The target was a cytoplasmic protein from Streptomyces.

Target sequence: MAATGLADVKVGDPLVLVTGNRFRGDEPVTVSRIGTKYLYVTLHGHERRERFDRKTGVEEGNVGIRARLMTQPQYDEMKQRESLFMELLAAGINVKHEVRPEVTTDQLRALLAVIKPAA

Starting nanobody, numbered sequentially along the chain: QVQLQESGGGLEQPGGSLRLSCATSGVTGRITAMGWYRQAPGKQRELVATFLDNGIGVYADFVEGRFTISRDNAKNTVYLQMNGLRPEDTAVYYCHAPIPIPGTPGFRLYWGQGTQVTVSS

The two are predicted to dock like this:
């Protein structure tokens, strides 16, 4: 049973580790320990040393590209948003990168509706 | 019934300015996006600018910097401030809004009747 957001996860729940590394894929992981501030996960049968913020899922650290834990619904939405941006770009609508975090998925669908026939 | 009404078009000199307005009526609820397309004679309709309901403007590359889209939240009216006008900006400018179809994930697209902008030297 997959949780909708990180607040609802329990030990044993599946999550997705999004690494940010284009040469490694994103990886399925399992919640192994839940602390007050941090989550820990098992990858390939072994609990990782890395700690992830309990609320945001972002790997603790202050340098480089930081990995992030997501629930499956969060991951699916991220992938949907990537697809929507690509469709918009292919249609000549370039949503600039710096504003993308502030554009909701519903707003992206509304933008795309201009270029797709109504059903 | 949803209606979009454009105004503010006209004749201008190169380098001049115009402000287009688009008012909506007949909409219940929040309009996620409203904006402007244009169509010049013999050309396909193209996006000019769209204002999202959280205040973000999305612009076609060819008009960013010269045109500014804004919204009067109290009146459901969207404006396009057009500065630095050029002859190639000559077109019919259409207001548009995709409105959610109740009970479906789809949108019905509404367009105004258009307002002519002519820029001639």
């Amino acid at each position: 049973m997959a949780a909708t957001g990180l607040a609802d996860v329990k030990v044993g729940d599946p999550l997705v580790l999004v690494t940010g590394n284009r040469f490694r894929g994103d990886e399925p992981v399992t919640v192994s320990r839940i602390g007050t501030k941090y989550l820990y996960v098992t990858l390939h049968g072994h609990e990782r040393r890395e700690r992830f913020d309990r609320k945001t899922g972002v790997e603790e650290g202050n340098v480089g590209i930081r990995a992030r834990l997501m629930t499956q619904p969060q991951y699916d939405e991220m992938k949907q948003r990537e697809s929507l941006f690509m469709e918009l770009l292919a249609a000549g609508i370039n949503v600039k990168h710096e504003v993308r975090p502030e554009v909701t998925t519903d707003q992206l669908r509304a933008l795309l509706a201009v270029i797709k026939p109504a059903a | 019934q949803v209606q979009l009404q454009e105004s503010g078009g006209g004749l201008e000199q190169p380098g001049g300015s115009l402000r287009l307005s688009c008012a909506t009526s007949g909409v219940t609820g929040r309009i996620t996006a409203m904006g402007w397309y244009r169509q010049a004679p013999g050309k396909q309709r193209e996006l000019v600018a769209t204002f999202l309901d959280n205040g973000i403007g999305v612009y076609a590359d060819f008009v960013e910097g010269r045109f500014t889209i804004s919204r009067d939240n109290a009146k459901n009216t969207v404006y396009l401030q057009m500065n630095g006008l050029r002859p190639e900006d000559t077109a019919v400018y259409y207001c548009h809004a995709p409105i959610p179809i109740p009970g479906t994930p789809g949108f019905r697209l509404y367009w105004g009747q258009g307002t002519q902008v002519t820029v001639s030297s």

All structures and binding effects described here were computed, and only experiments could confirm them.

## Mutant 1: V58L

V58L, in the binder's CDR2, was predicted to improve binding. Valine had only grazed target I93, whereas leucine packed against V95 in the same loop, so its extra reach probably gave a better hydrophobic fit. Elsewhere, binder P98 picked up target A113, while binder Y37 and F107 lost their packing with V114 and R109, respectively. This mutant became the parent sequence.

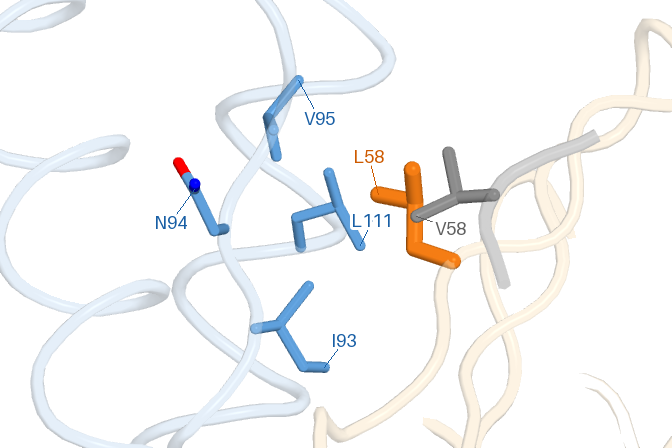
V58L near target I93, V95 and L111, with the old side chain in gray, the new one in orange and target residues in blue. Here and below, any dashes link polar atoms that lie close in one sampled model; the discussion ignores those that don't recur across predictions.

## Mutant 2: I56N

The CDR2 edit I56N gave a large predicted loss. Isoleucine had rested against V99 and E102 on a target helix, and with asparagine the complex could not be modelled reliably. A polar amide was probably a poor substitute for that nonpolar surface. I56 was kept.

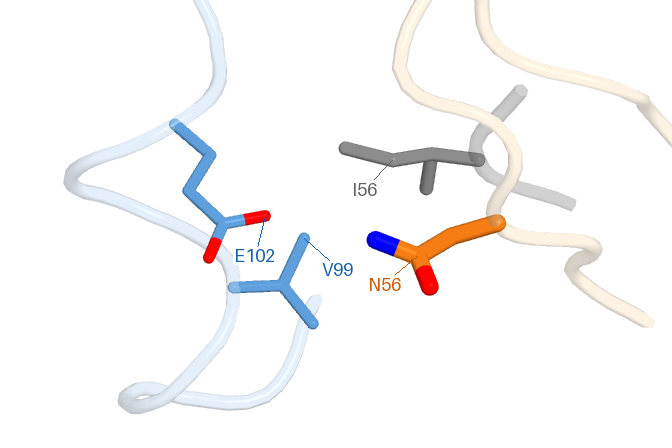
I56N beside target V99 and E102.

## Mutant 3: L58G

L58G was inferior by the score. Glycine, which has no side chain, gave up the packing against target V95. Other contacts went too: the hydrogen bond from binder N54 to Q107, the packing of binder I56 on E102, and the backbone hydrogen bond between binder D61 and G92. Leucine may have steadied this whole stretch, and it stayed.

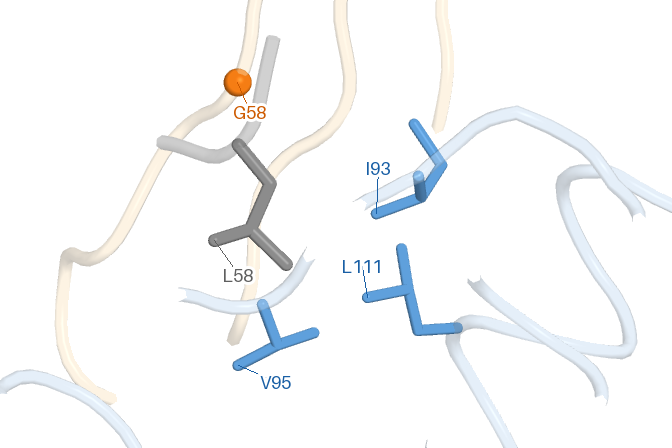
L58G with target I93, V95 and L111.

## Mutant 4: P98L

In CDR3, P98L was predicted to impair binding. Proline had contacted A113 and V114 on a target helix, while leucine contacted A110 and V114. Binder D61 gained packing with G92, but binder T32 and A33 came away from A110, and binder L109 from A113. Leucine's shape may have unsettled its neighbours, and the edit was dropped.

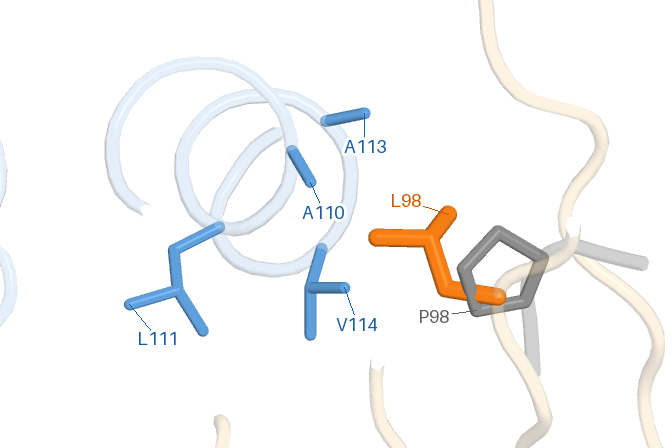
P98L near target A110, A113 and V114, with the old binder overlaid on the new pose.

## Mutant 5: N54S

N54S, in CDR2, was far inferior by the score. Asparagine had hydrogen-bonded to target Q107 and to the backbone of E102, and the serine mutant had no trustworthy binding pose. Serine's shorter side chain probably could not bridge those partners as the amide had. The parent sequence was unchanged.

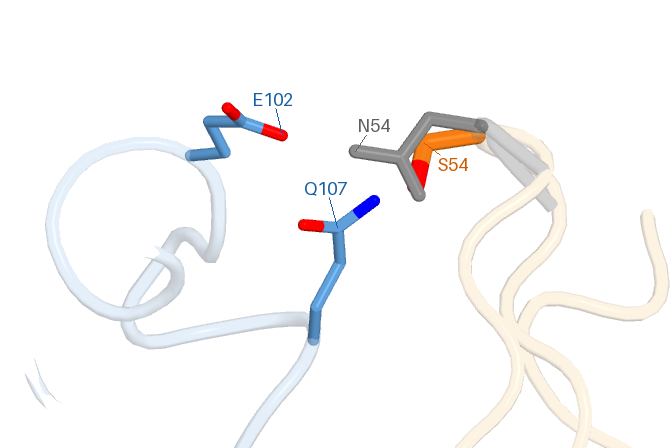
N54S beside target E102 and Q107.

## Mutant 6: P98I

P98I produced a predicted gain. Isoleucine kept proline's contact with target V114 and exchanged A113 for A110 and L111. Binder F107 regained R109, and binder L109 moved from A113 to V114, although binder A33 lost A110. Leucine had not reached L111 from this position, which suggested that isoleucine's branching close to the backbone suited the helix surface better. The edit was carried forward.

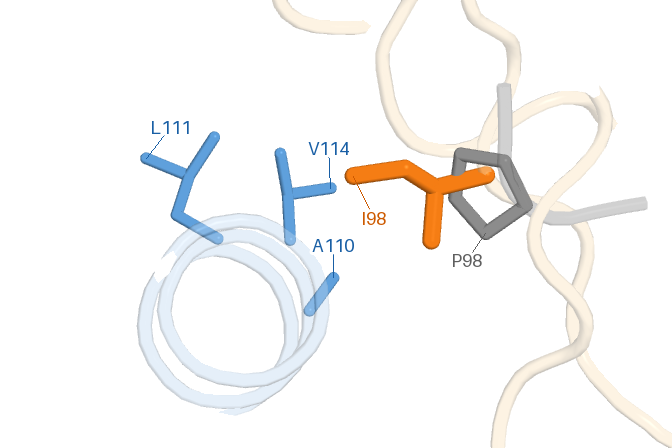
P98I near target A110, L111 and V114, with the old binder superimposed on the new pose.

## Mutant 7: Y59Q

Y59Q, in CDR2, left predicted binding essentially unchanged. Tyrosine had only brushed the target loop at G92, I93 and N94, and glutamine lay just as loosely against G92 and I93. The aromatic ring apparently added little. Y59 remained in the parent sequence.

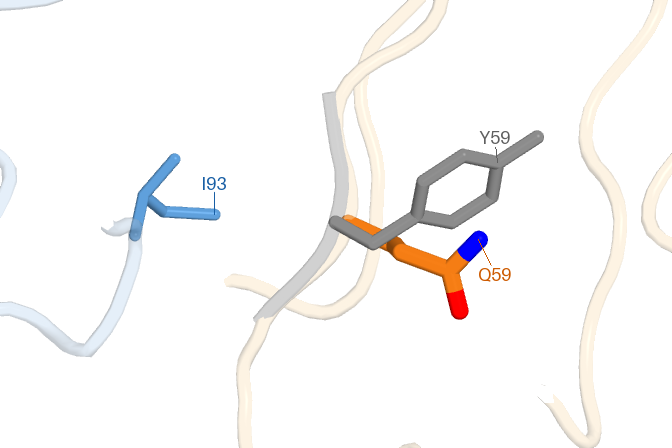
Y59Q next to target I93.

## Mutant 8: L52D

A large predicted loss followed the CDR2 edit L52D. Leucine had nestled against target V103, Q107 and L111, and with aspartate no dependable pose emerged. Placing a charge against this largely hydrophobic patch would probably cost both packing and hydration. The edit was not kept.

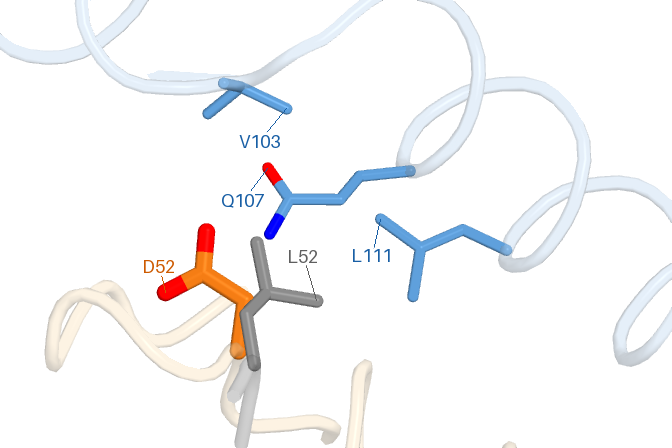
L52D facing target V103, Q107 and L111.

## Mutant 9: I56K

I56K was predicted to impair binding severely. The packing of isoleucine against target V99 and E102 gave way to an uncertain placement of the binder. Lysine could in principle pair with E102, but together with I56N this result suggested that the site needed nonpolar bulk more than a polar partner. Isoleucine stayed.

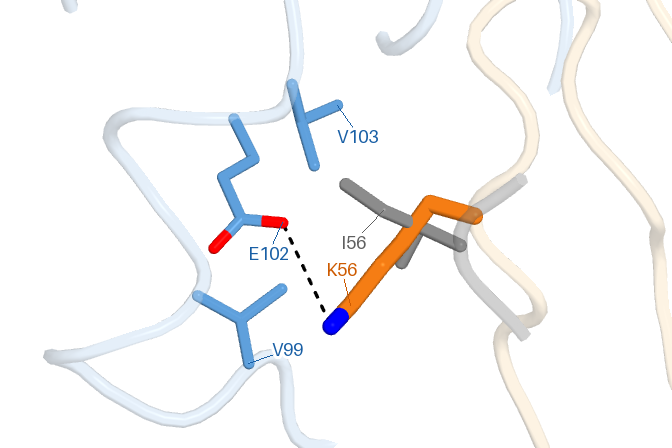
I56K near target V99, E102 and V103.

## Mutant 10: L52T

The L52T mutant was inferior by the score. Threonine still touched target Q107 but did not reach V103 or L111, and binder I56 lost V99. The smaller, more polar side chain seemed to leave the hydrophobic patch underfilled, so L52 was retained.

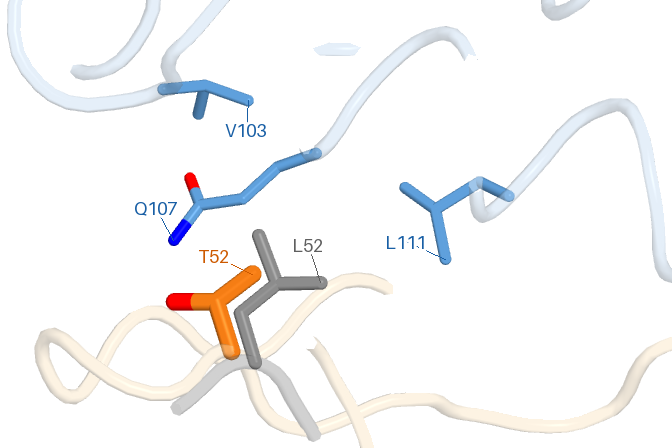
L52T with target V103, Q107 and L111.

## Mutant 11: I98F

I98F brought a large predicted loss. Isoleucine had fitted against target A110, L111 and V114, whereas the phenylalanine mutant could not be placed with confidence. The rigid ring may have been too bulky. As with leucine, hydrophobicity alone did not appear sufficient here, and I98 was kept.

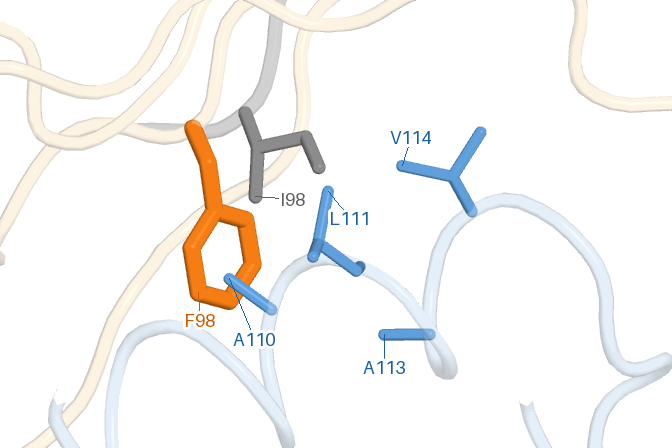
I98F against target A110, L111, A113 and V114.

## Mutant 12: Y59R

Y59R was about level with the parent sequence by the score. Arginine skimmed target G92 and I93 and lost tyrosine's faint contact with N94. Aromatic, neutral polar and positive side chains had all fared alike, consistent with a position at the rim of the interface. The edit was not adopted.

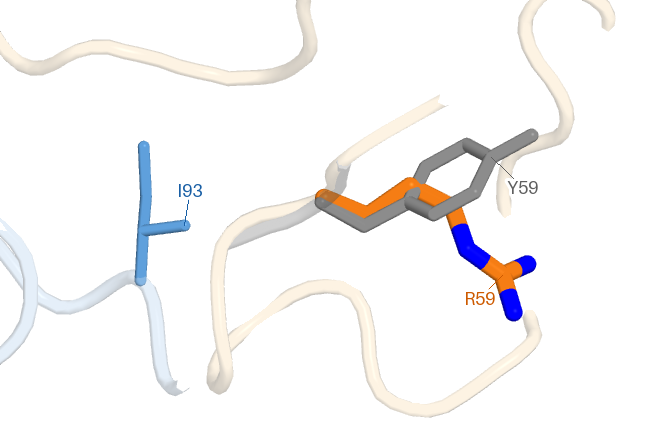
Y59R next to target I93.

## Mutant 13: T50L and L109V

Together, T50L in CDR2 and L109V in CDR3 were superior by the score. Binder L50 packed against target L111 as threonine had, but with a wholly nonpolar side chain. Binder V109 kept the contact with V114 and added A113. Framework W111 of the binder also met V114, while binder I56 lost V99. Better hydrophobic coverage of the helix was a plausible cause, though neither edit was tested alone. Both entered the parent sequence.

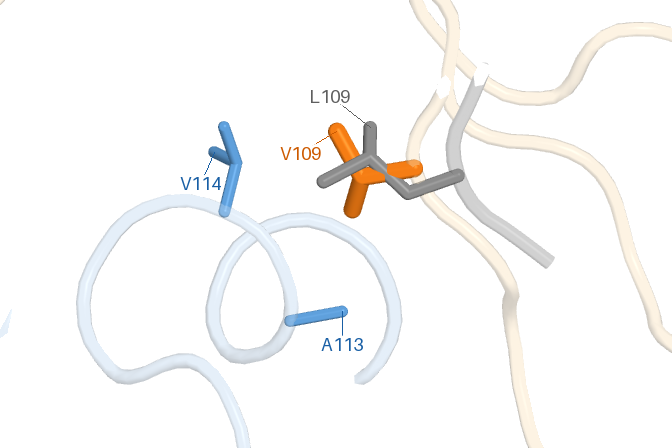
L109V, one edit of the pair, beside target A113 and V114.

## Mutant 14: L52F

L52F resulted in a predicted loss. Phenylalanine touched target V103, Q107 and L111, just as leucine had, so the differences lay further away. Binder D61 gained a salt bridge with target K96 but lost its backbone hydrogen bond with G92. Binder Y37 lost its hydrogen bond to the V114 backbone, and binder L58 left V95. The larger ring may have nudged these regions apart, and leucine was retained.

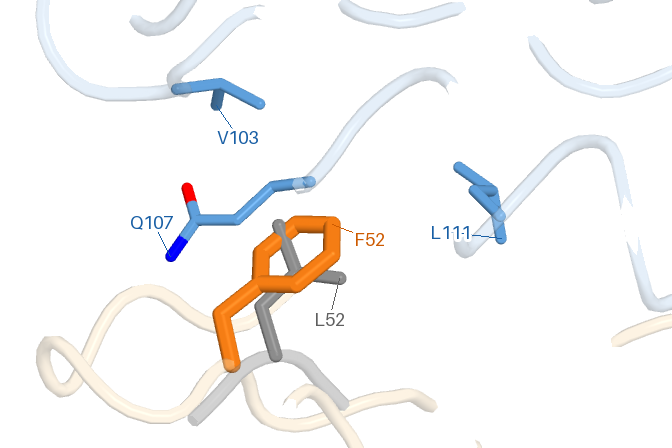
L52F against target V103, Q107 and L111.

## Mutant 15: D53S and N54E

The paired CDR2 edits D53S and N54E were predicted to impair binding greatly. Both original residues had hydrogen-bonded to target Q107, and N54 also to the E102 backbone. Now S53 only grazed E102, and E54 found no lasting partner. The pose shifted, with binder L52 losing Q107 and L111 and binder Y37 losing its hydrogen bond to V114. Glutamate cannot donate a hydrogen bond as asparagine does and may have been repelled by E102, but the effects of the two edits could not be separated. Neither was kept.

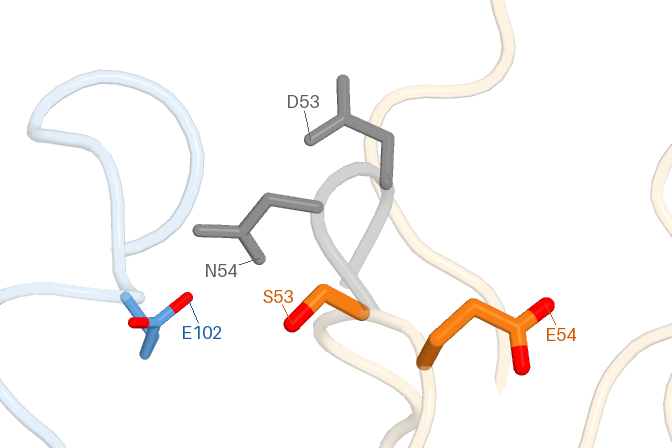
D53S and N54E near target E102, with the old binder overlaid on the new pose.

## Mutant 16: F107M

F107M, in CDR3, made no clear difference to predicted binding. Phenylalanine had packed against target R109 and A110, while methionine held only A110, and binder T32 lost Q107. These contacts may have mattered little, or a flexible nonpolar chain may have served about as well as the ring. The parent sequence kept F107.

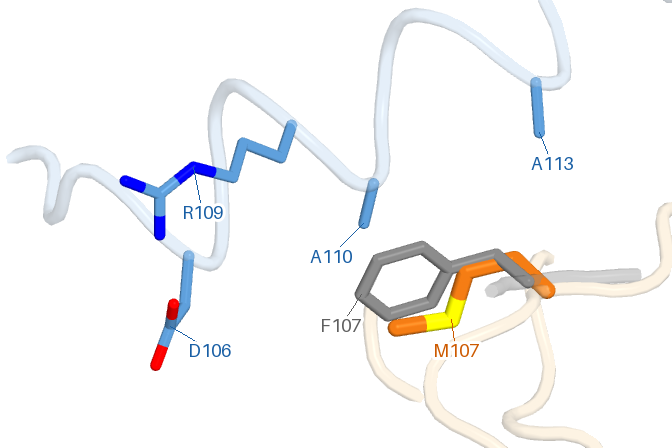
F107M near target D106, R109, A110 and A113.

## Final design

Mutant 13 was the best overall, carrying T50L, V58L, P98I and L109V. It was far superior to the starting nanobody by the score, although its predicted interface was only moderately confident.

Final sequence: QVQLQESGGGLEQPGGSLRLSCATSGVTGRITAMGWYRQAPGKQRELVALFLDNGIGLYADFVEGRFTISRDNAKNTVYLQMNGLRPEDTAVYYCHAIIPIPGTPGFRVYWGQGTQVTVSS

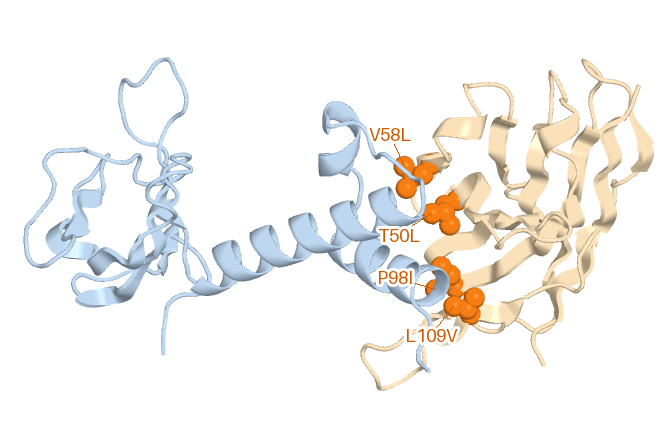
The final complex, with the target in pale blue, the binder in pale orange and the side chains that differ from the start as orange spheres.

## What the target wants from a binder

The predictions favored well-fitted aliphatic side chains over the target's hydrophobic surface. On the binder, these were leucine at 52 against V103, Q107 and L111, isoleucine at 98 against A110, L111 and V114, leucine at 58 reaching V95, and isoleucine at 56 beside E102. Binder L50 and V109 were favored as a pair, against target L111 and A113/V114.

The favored polar anchor was binder N54, hydrogen-bonded to target Q107 and the E102 backbone, with D53 also bonded to Q107. Binder Y37 and D61 added hydrogen bonds to the target backbone, though neither was edited. Binder positions 59 and 107 tolerated the replacements tried, without gain.

The predictions argued against polar or charged residues at binder positions 52 and 56, aromatic rings at 52 and 98, leucine at 98, glycine at 58, and edits that disrupted the hydrogen bonds of N54.